# Fitting a minibinder to the strands of an endospore appendage

A lone tryptophan sat in one strand of our target, the S-Ena type endospore appendage from Bacillaceae, with isoleucines, an aspartate and a glutamate close by in the chain. Alongside that strand lay a 65-residue minibinder, which was put through one round of mutation after another. Every structure and change in binding here was predicted by computation, and none was measured.

The target sequence: MSKKKHKKHKKHKKHKSDVSTINKNCGNICGNLQLDNQVPKLDIWEIYHEKDATVFVSVYNSPTSTDSIKVQAFRKDGSSLFFNVPPGNTSSGTVDYAELIRVSRVNQGTIEGRFCLDINFQTNKD

The starting binder: MSARLYYRFTIYFDDGEIIIKQPATMSDLELLQQIAAFYPDDDIEVFKEVDGKLVYVSIEELEEN

The predicted pose of the binder on its target:
Amino acid sequence: MSKKKHKKHKKHKKHKSDVSTINKNCGNICGNLQLDNQVPKLDIWEIYHEKDATVFVSVYNSPTSTDSIKVQAFRKDGSSLFFNVPPGNTSSGTVDYAELIRVSRVNQGTIEGRFCLDINFQTNKD
Amino acid sequence: MSARLYYRFTIYFDDGEIIIKQPATMSDLELLQQIAAFYPDDDIEVFKEVDGKLVYVSIEELEEN
């Protein structure tokens, strides 16, 4: 049951060449950020999946913003990382075993920005 | 009165799911197009998230916007 209903056998069958892994890394998924008093934070990415994911997250804070963006990335192993992105800057990080990525305001300003995600499942399809 | 509208993009895999969110702005279709290009064979559902409530949004509806 299930594999034809909710997924394709794109890589679960047998071993694929390492080239297909490289192709999964060729694109980013990018979205917009707007944070203010009504939306002071947002969980931009989360996973409900038994396989582990490595996520490269990049966050741009527009120079028109009046606050820094705090980026927090939580891992399944109980650790986390965070970094701040001041207005006019872009910062990024890579998170292994990623569970949740949250963006928030550092203070009570307004934020215009963008995020980009490069999501790679850590499959053992050697 | 209510919080901003959020778009919630759920990507379904055979053994789990990923959720990506952004505020409902001018680029909801752009994000959907990127997700669909990266996961062309996986099901994607889109919801509006308004003040903690989820309302289903068809992909076709977003494509016409």
């Amino acid at each position: 049951m299930s594999k034809k209903k909710h997924k394709k056998h794109k890589k679960h069958k047998k071993h694929k060449s390492d080239v297909s892994t490289i192709n999964k890394n060729c694109g980013n998924i990018c979205g917009n950020l707007q944070l203010d008093n009504q939306v002071p934070k947002l969980d931009i990415w989360e996973i409900y999946h038994e396989k582990d994911a490595t996520v490269f997250v990049s966050v741009y804070n527009s120079p028109t913003s009046t606050d820094s963006i705090k980026v927090q990335a939580f891992r399944k192993d109980g650790s986390s990382l965070f970094f701040n992105v001041p207005p006019g800057n872009t910062s990024s990080g890579t998170v292994d075993y990623a569970e949740l990525i949250r963006v928030s305001r550092v203070n009570q300003g307004t934020i215009e920005g963008r995020f980009c995600l490069d999501i790679n499942f850590q499959t053992n399809k050697d | 009165m209510s919080a901003r509208l959020y778009y919630r993009f759920t990507i379904y895999f055979d053994d789990g799911e990923i959720i990506i969110k952004q505020p409902a702005t001018m680029s909801d279709l752009e994000l959907l197009q990127q997700i669909a290009a990266f996961y062309p064979d996986d099901d994607i559902e889109v919801f509006k998230e308004v003040d903690g409530k989820l309302v289903y949004v068809s992909i076709e509806e977003l494509e016409e916007n």

The binder's second strand paired backbone to backbone with target Ile44, Glu46 and Tyr48, running past the tryptophan, Trp45. Its first helix rested on target Ile29 and Cys30. Each mutant was compared with the parent sequence, meaning the best design up to that point.

## The N-terminal loop

The Arg4→Tyr variant was predicted to bind the target about as well as the parent sequence. The arginine had only grazed target Val39, and the tyrosine found no lasting partner. The binder shifted and brought its Leu5 against Val39, but with no net benefit the mutation was dropped.

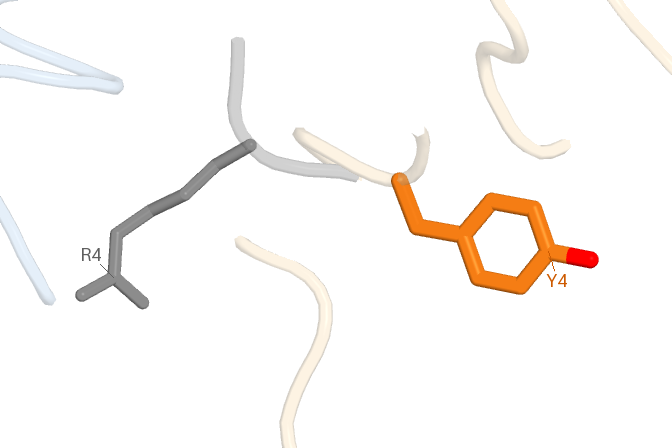
Arg4→Tyr, with the old binder overlaid on the new pose, the old side chain gray and the new one orange; target residues, blue in other close-ups, were too distant to draw. Each close-up shows one of several predicted models, with close polar atoms joined by dashes; a bond that most other predictions lack is treated as absent in the text.

## The second strand

With Ile18→Ser present, the binder's predicted hold on the target loosened sharply. The isoleucine had nestled against target Trp45, Ile47 and Phe121, whereas the serine mutant could not be placed reliably. A small, polar side chain presumably left that greasy patch uncovered, and isoleucine stayed.

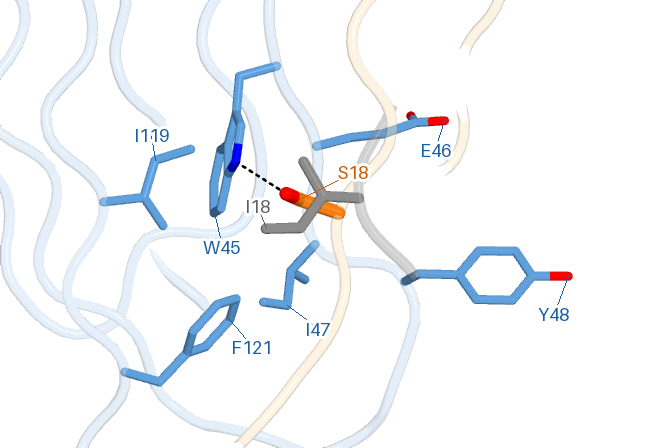
Ile18→Ser, with target Trp45, Ile47, Ile119 and Phe121 among the surrounding residues.

For Ile20→Thr, the computed consequence was much worse binding. Binder Ile20 had touched target Ile29, Trp45, Phe115 and Leu117, bridging separate stretches of the chain, and with threonine no trustworthy pose emerged. Threonine is branched like isoleucine and suits a strand, so the likely trouble was lost nonpolar bulk and a hydroxyl in oily surroundings. The mutation was discarded.

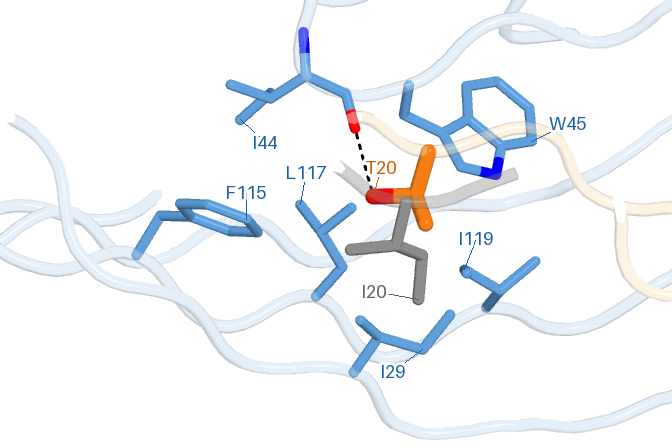
Ile20→Thr amid target Ile29, Trp45, Phe115 and Leu117.

Our model suggested that Lys21→Asp severely hindered recognition of the target. The lysine had lain against target Leu42 and formed a salt bridge with Glu46, while its backbone paired with Ile44. The mutant had no dependable pose and was set aside. Aspartate probably both removed the salt bridge and brought a negative charge near target Asp43 and Glu46.

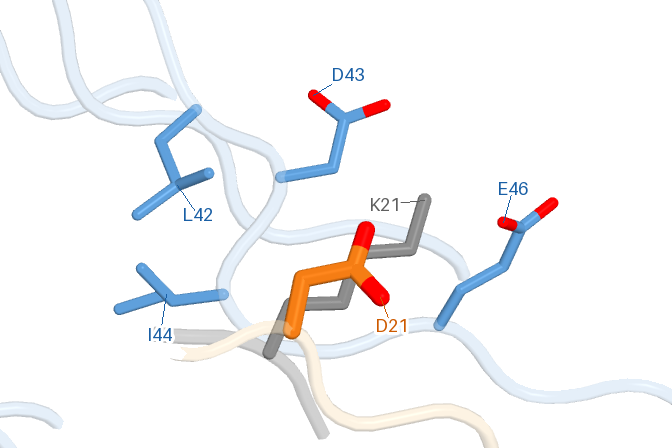
Lys21→Asp opposite target Leu42, Asp43, Ile44 and Glu46.

## The first helix and first strand

The Phe38→Lys variant bound the target better in the prediction. From the binder's first helix, the phenylalanine had leaned on target Gly27 and Ile29, and the lysine did the same, so the contacts did not explain the gain. Perhaps the lysine's hydrocarbon stem supplied enough packing while its charged tip suited the surroundings better. Lys38 entered the parent sequence.

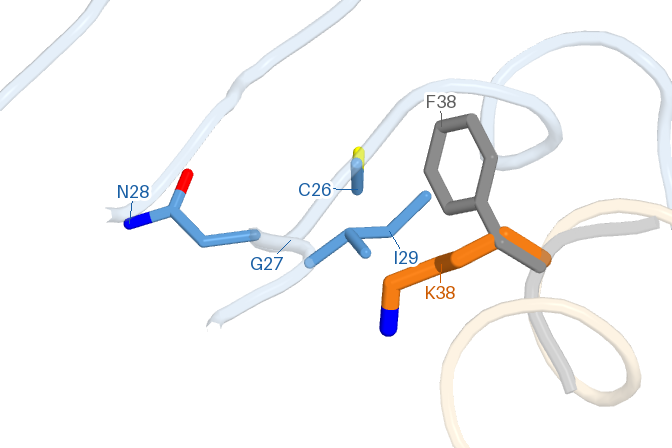
Phe38→Lys beside target Cys26, Gly27, Asn28 and Ile29, with the old binder overlaid on the new pose.

Once Tyr6→Ile was added, the binder's modelled grip tightened. In the first strand, tyrosine had contacted target Leu42, while isoleucine reached both Leu42 and Val39. Binder Arg4 also came to rest on target Gln34. A compact aliphatic side chain plausibly fitted this aliphatic patch better than a ring did, and Ile6 was carried forward.

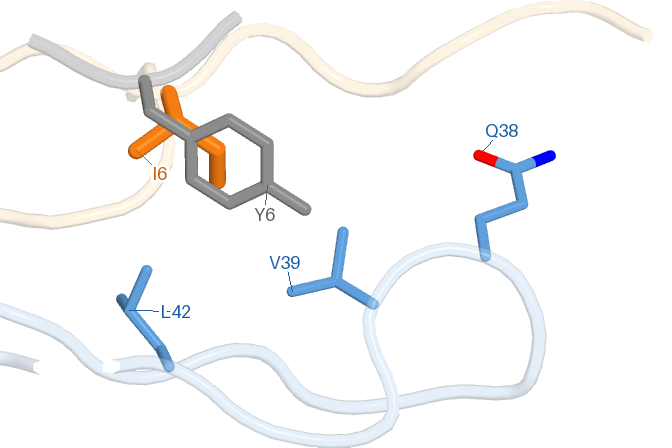
Tyr6→Ile next to target Gln38, Val39 and Leu42.

## The second strand and its flanks

Next came Lys21→Arg with Asp28→Ala, and predicted binding improved. Arginine preserved what lysine had in this parent sequence: packing against target Leu42 and Asp43, backbone pairing with Ile44 and the salt bridge to Glu46. It also added a hydrogen bond to the backbone of Asp43. Binder position 28, in the first helix, made no stable contact before or after, and binder Thr25 lost its hydrogen bond to target Asn32.

Arginine's extra bond was a tempting explanation, but neither mutation was tried alone, so the credit belonged to the pair. Both were kept. In the resulting parent sequence, binder Lys38 touched target Ile119, hydrogen-bonded to its backbone and formed a salt bridge with Asp118.

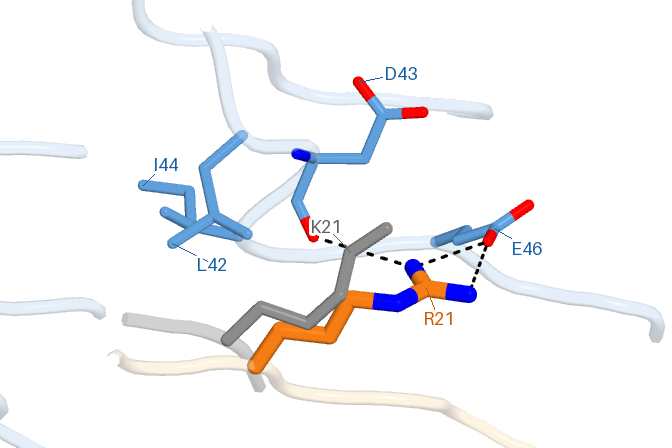
Lys21→Arg facing target Leu42, Asp43, Ile44 and Glu46.

The model suggested that Asp15→Gly with Glu17→Tyr left recognition essentially unchanged. In the binder's loop, glycine exchanged the aspartate's contacts with target His49 for a backbone hydrogen bond to Glu50, and binder Asp14 picked up a backbone bond to His49. Tyr17 paired with and lay against target Tyr48, as the glutamate had. Meanwhile, binder Ile18 lost touch with target Trp45, and binder Lys38 with target Ile119. Gains and losses may have cancelled, and neither mutation was retained.

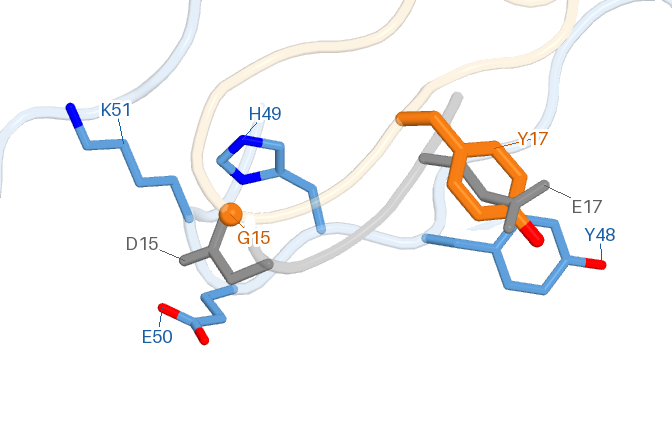
Asp15→Gly and Glu17→Tyr alongside target Tyr48, His49, Glu50 and Lys51.

## The helix face and outlying loops

The Leu31→Tyr variant was predicted to bind far worse, and was rejected. This helix leucine had just brushed target Ile29 and Cys30, while tyrosine pressed on both and on Gly31. Binder Gln34 and Tyr39 also gained contact with Ile29, but binder Lys38 lost its packing and hydrogen bond to target Ile119. The ring may have been too bulky to let the helix sit comfortably, despite the added contact.

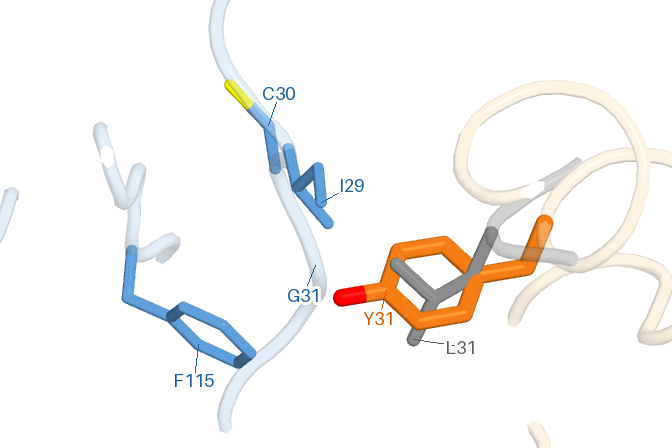
Leu31→Tyr against target Ile29, Cys30, Gly31 and Phe115.

With Asp14→Glu in place, the binder's computed hold stayed about the same. The loop aspartate had no regular partner, and the longer glutamate only skimmed target Lys125. Such a glancing approach between opposite charges apparently counted for little, and Asp14 remained.

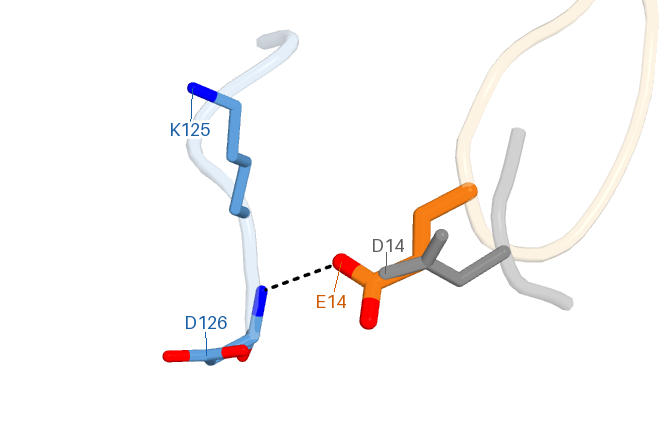
Asp14→Glu near target Lys125 and Asp126.

As for Ser2→Lys, predicted binding held level. The serine, in the binder's N-terminal loop, had made faint contact with target Gln38, and the lysine made none that lasted. There was probably little to lose here, and the parent sequence stood.

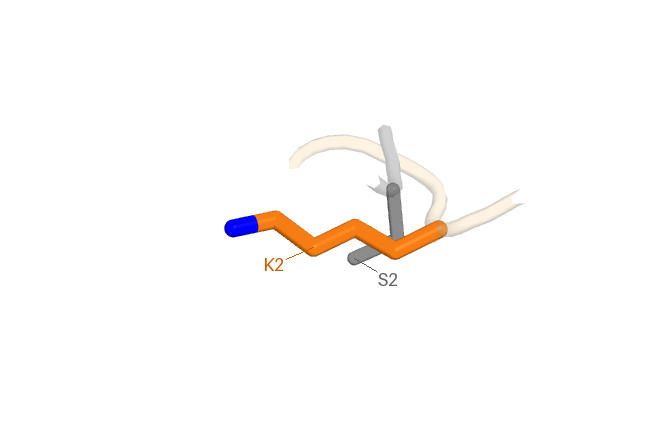
Ser2→Lys, with no target residue near enough to show.

Our model indicated that Leu31→Phe hindered recognition, though less severely than tyrosine had. Where leucine had touched lightly, phenylalanine lay against target Ile29, Cys30, Gly31 and Phe115. The pose moved, with binder Pro23 gaining target Asn32 and losing Leu42. Both rings at position 31 therefore pointed to crowding, with tyrosine's hydroxyl perhaps an added burden. Leucine was retained.

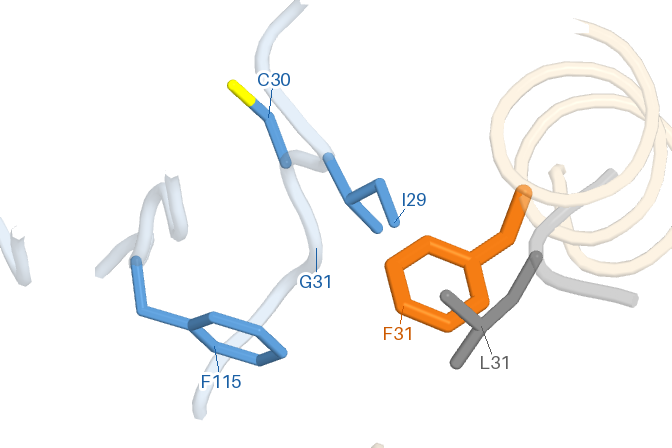
Leu31→Phe with target Ile29, Cys30, Gly31 and Phe115.

## The strand's end and the periphery

The Glu17→Tyr variant, now without the glycine, was expected to bind about as well as the parent sequence. Either side chain rested on target Tyr48 and the backbone hydrogen bond persisted, although binder Ile18 again slipped off target Trp45. Position 17 seemed to depend more on its backbone than on its charge. The mutation was not adopted.

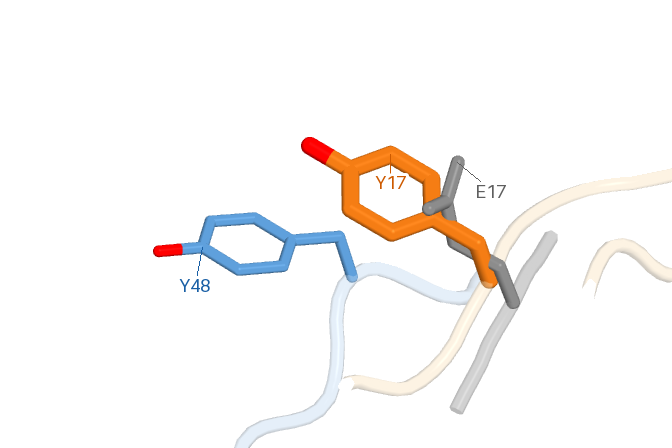
Glu17→Tyr beside target Tyr48.

When Gln33→Thr and Asp42→Asn were both present, the binder's predicted grip was little altered. Position 33 in its first helix and position 42 in a loop had no persistent target contact in either form. The pose shifted without evident gain, and both mutations were left behind.

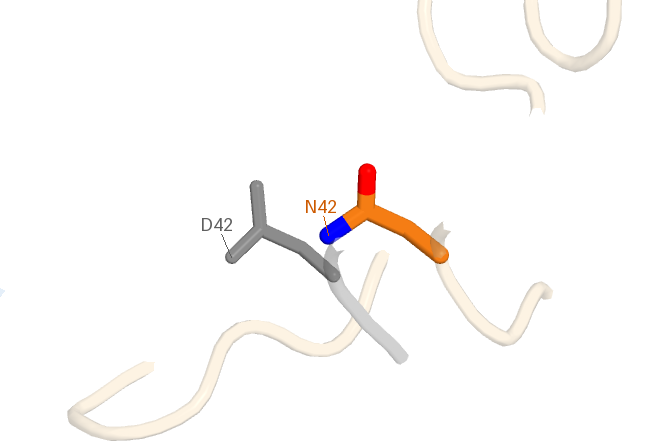
Asp42→Asn, with no target residue within drawing distance.

In the case of Ile44→Thr with Ile59→Tyr, modelled binding held. These positions, in the binder's third strand and second helix, did not engage the target steadily before or after. Binder Pro23 stopped packing against target Leu42, and binder Lys38 against target Ile119, at no apparent net cost. The pair was not taken forward.

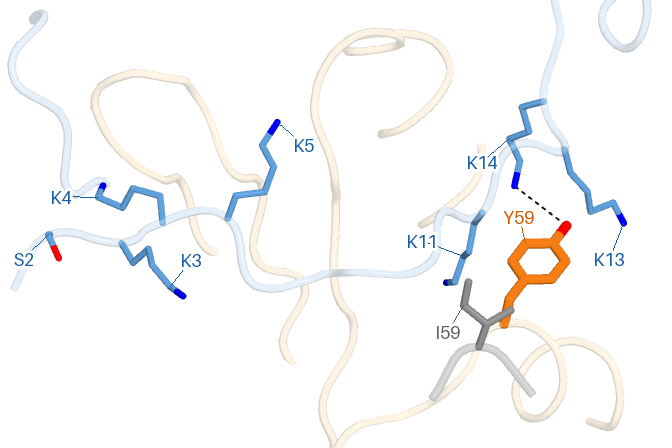
Ile59→Tyr with the target's N-terminal residues, including Ser2, Lys3, Lys11 and Lys14.

The model suggested that Glu17→Tyr with Tyr39→Phe had little effect on recognition. Tyr17 kept the usual contacts with target Tyr48. Binder Tyr39, in a loop, had grazed target Ile29 and Ile119, whereas phenylalanine settled against Ile119 and Phe121, and binder Gln34 gained target Ile29. As in every mutant carrying Tyr17, however, binder Ile18 lost target Trp45, which may have offset the new packing. The parent sequence was kept.

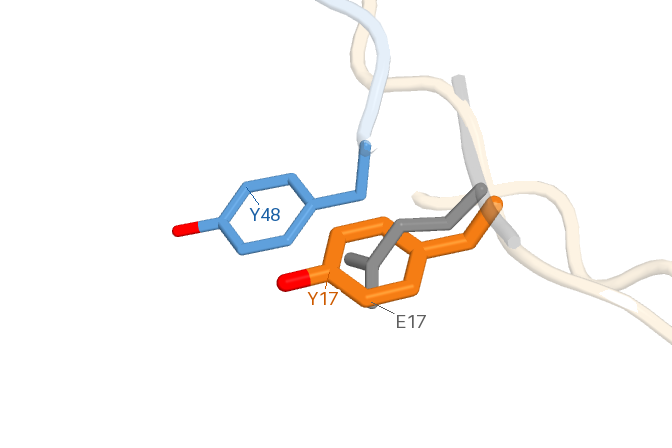
Glu17→Tyr next to target Tyr48, with the old binder overlaid on the new pose.

## The whole interface

The best design carried Tyr6→Ile, Lys21→Arg, Asp28→Ala and Phe38→Lys. It was predicted to bind far better than the starting binder, with a confidently modelled interface.

Its sequence: MSARLIYRFTIYFDDGEIIIRQPATMSALELLQQIAAKYPDDDIEVFKEVDGKLVYVSIEELEEN

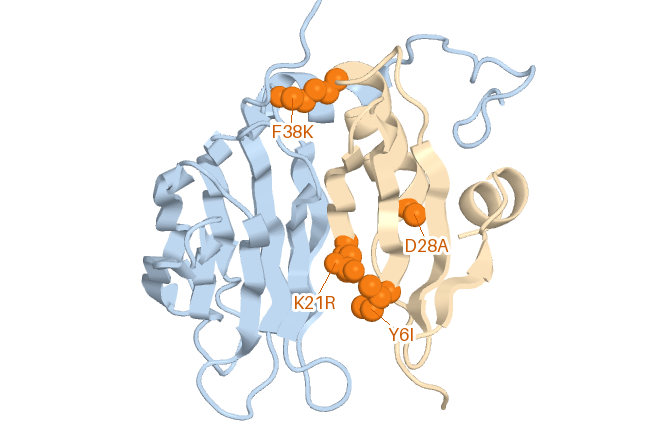
The final complex, with the target pale blue, the binder pale orange and the side chains that differed from the start as orange spheres.

So what did this target want? The predictions favored a binder strand paired with target Ile44, Glu46 and Tyr48, with nonpolar isoleucines at binder positions 18 and 20 covering the surface around target Trp45, Phe115 and Phe121. At binder position 21, they favored a long, positive side chain facing target Glu46.

Around that core, they preferred isoleucine to tyrosine at binder position 6, against target Val39 and Leu42. They also preferred lysine to phenylalanine at position 38, near target Ile29, Asp118 and Ile119, and a modestly sized leucine at position 31. Mutations at the fringes mostly made little computed difference. The choices to avoid, by these predictions, were small polar residues at binder positions 18 or 20, an acid at 21 and an aromatic ring at 31.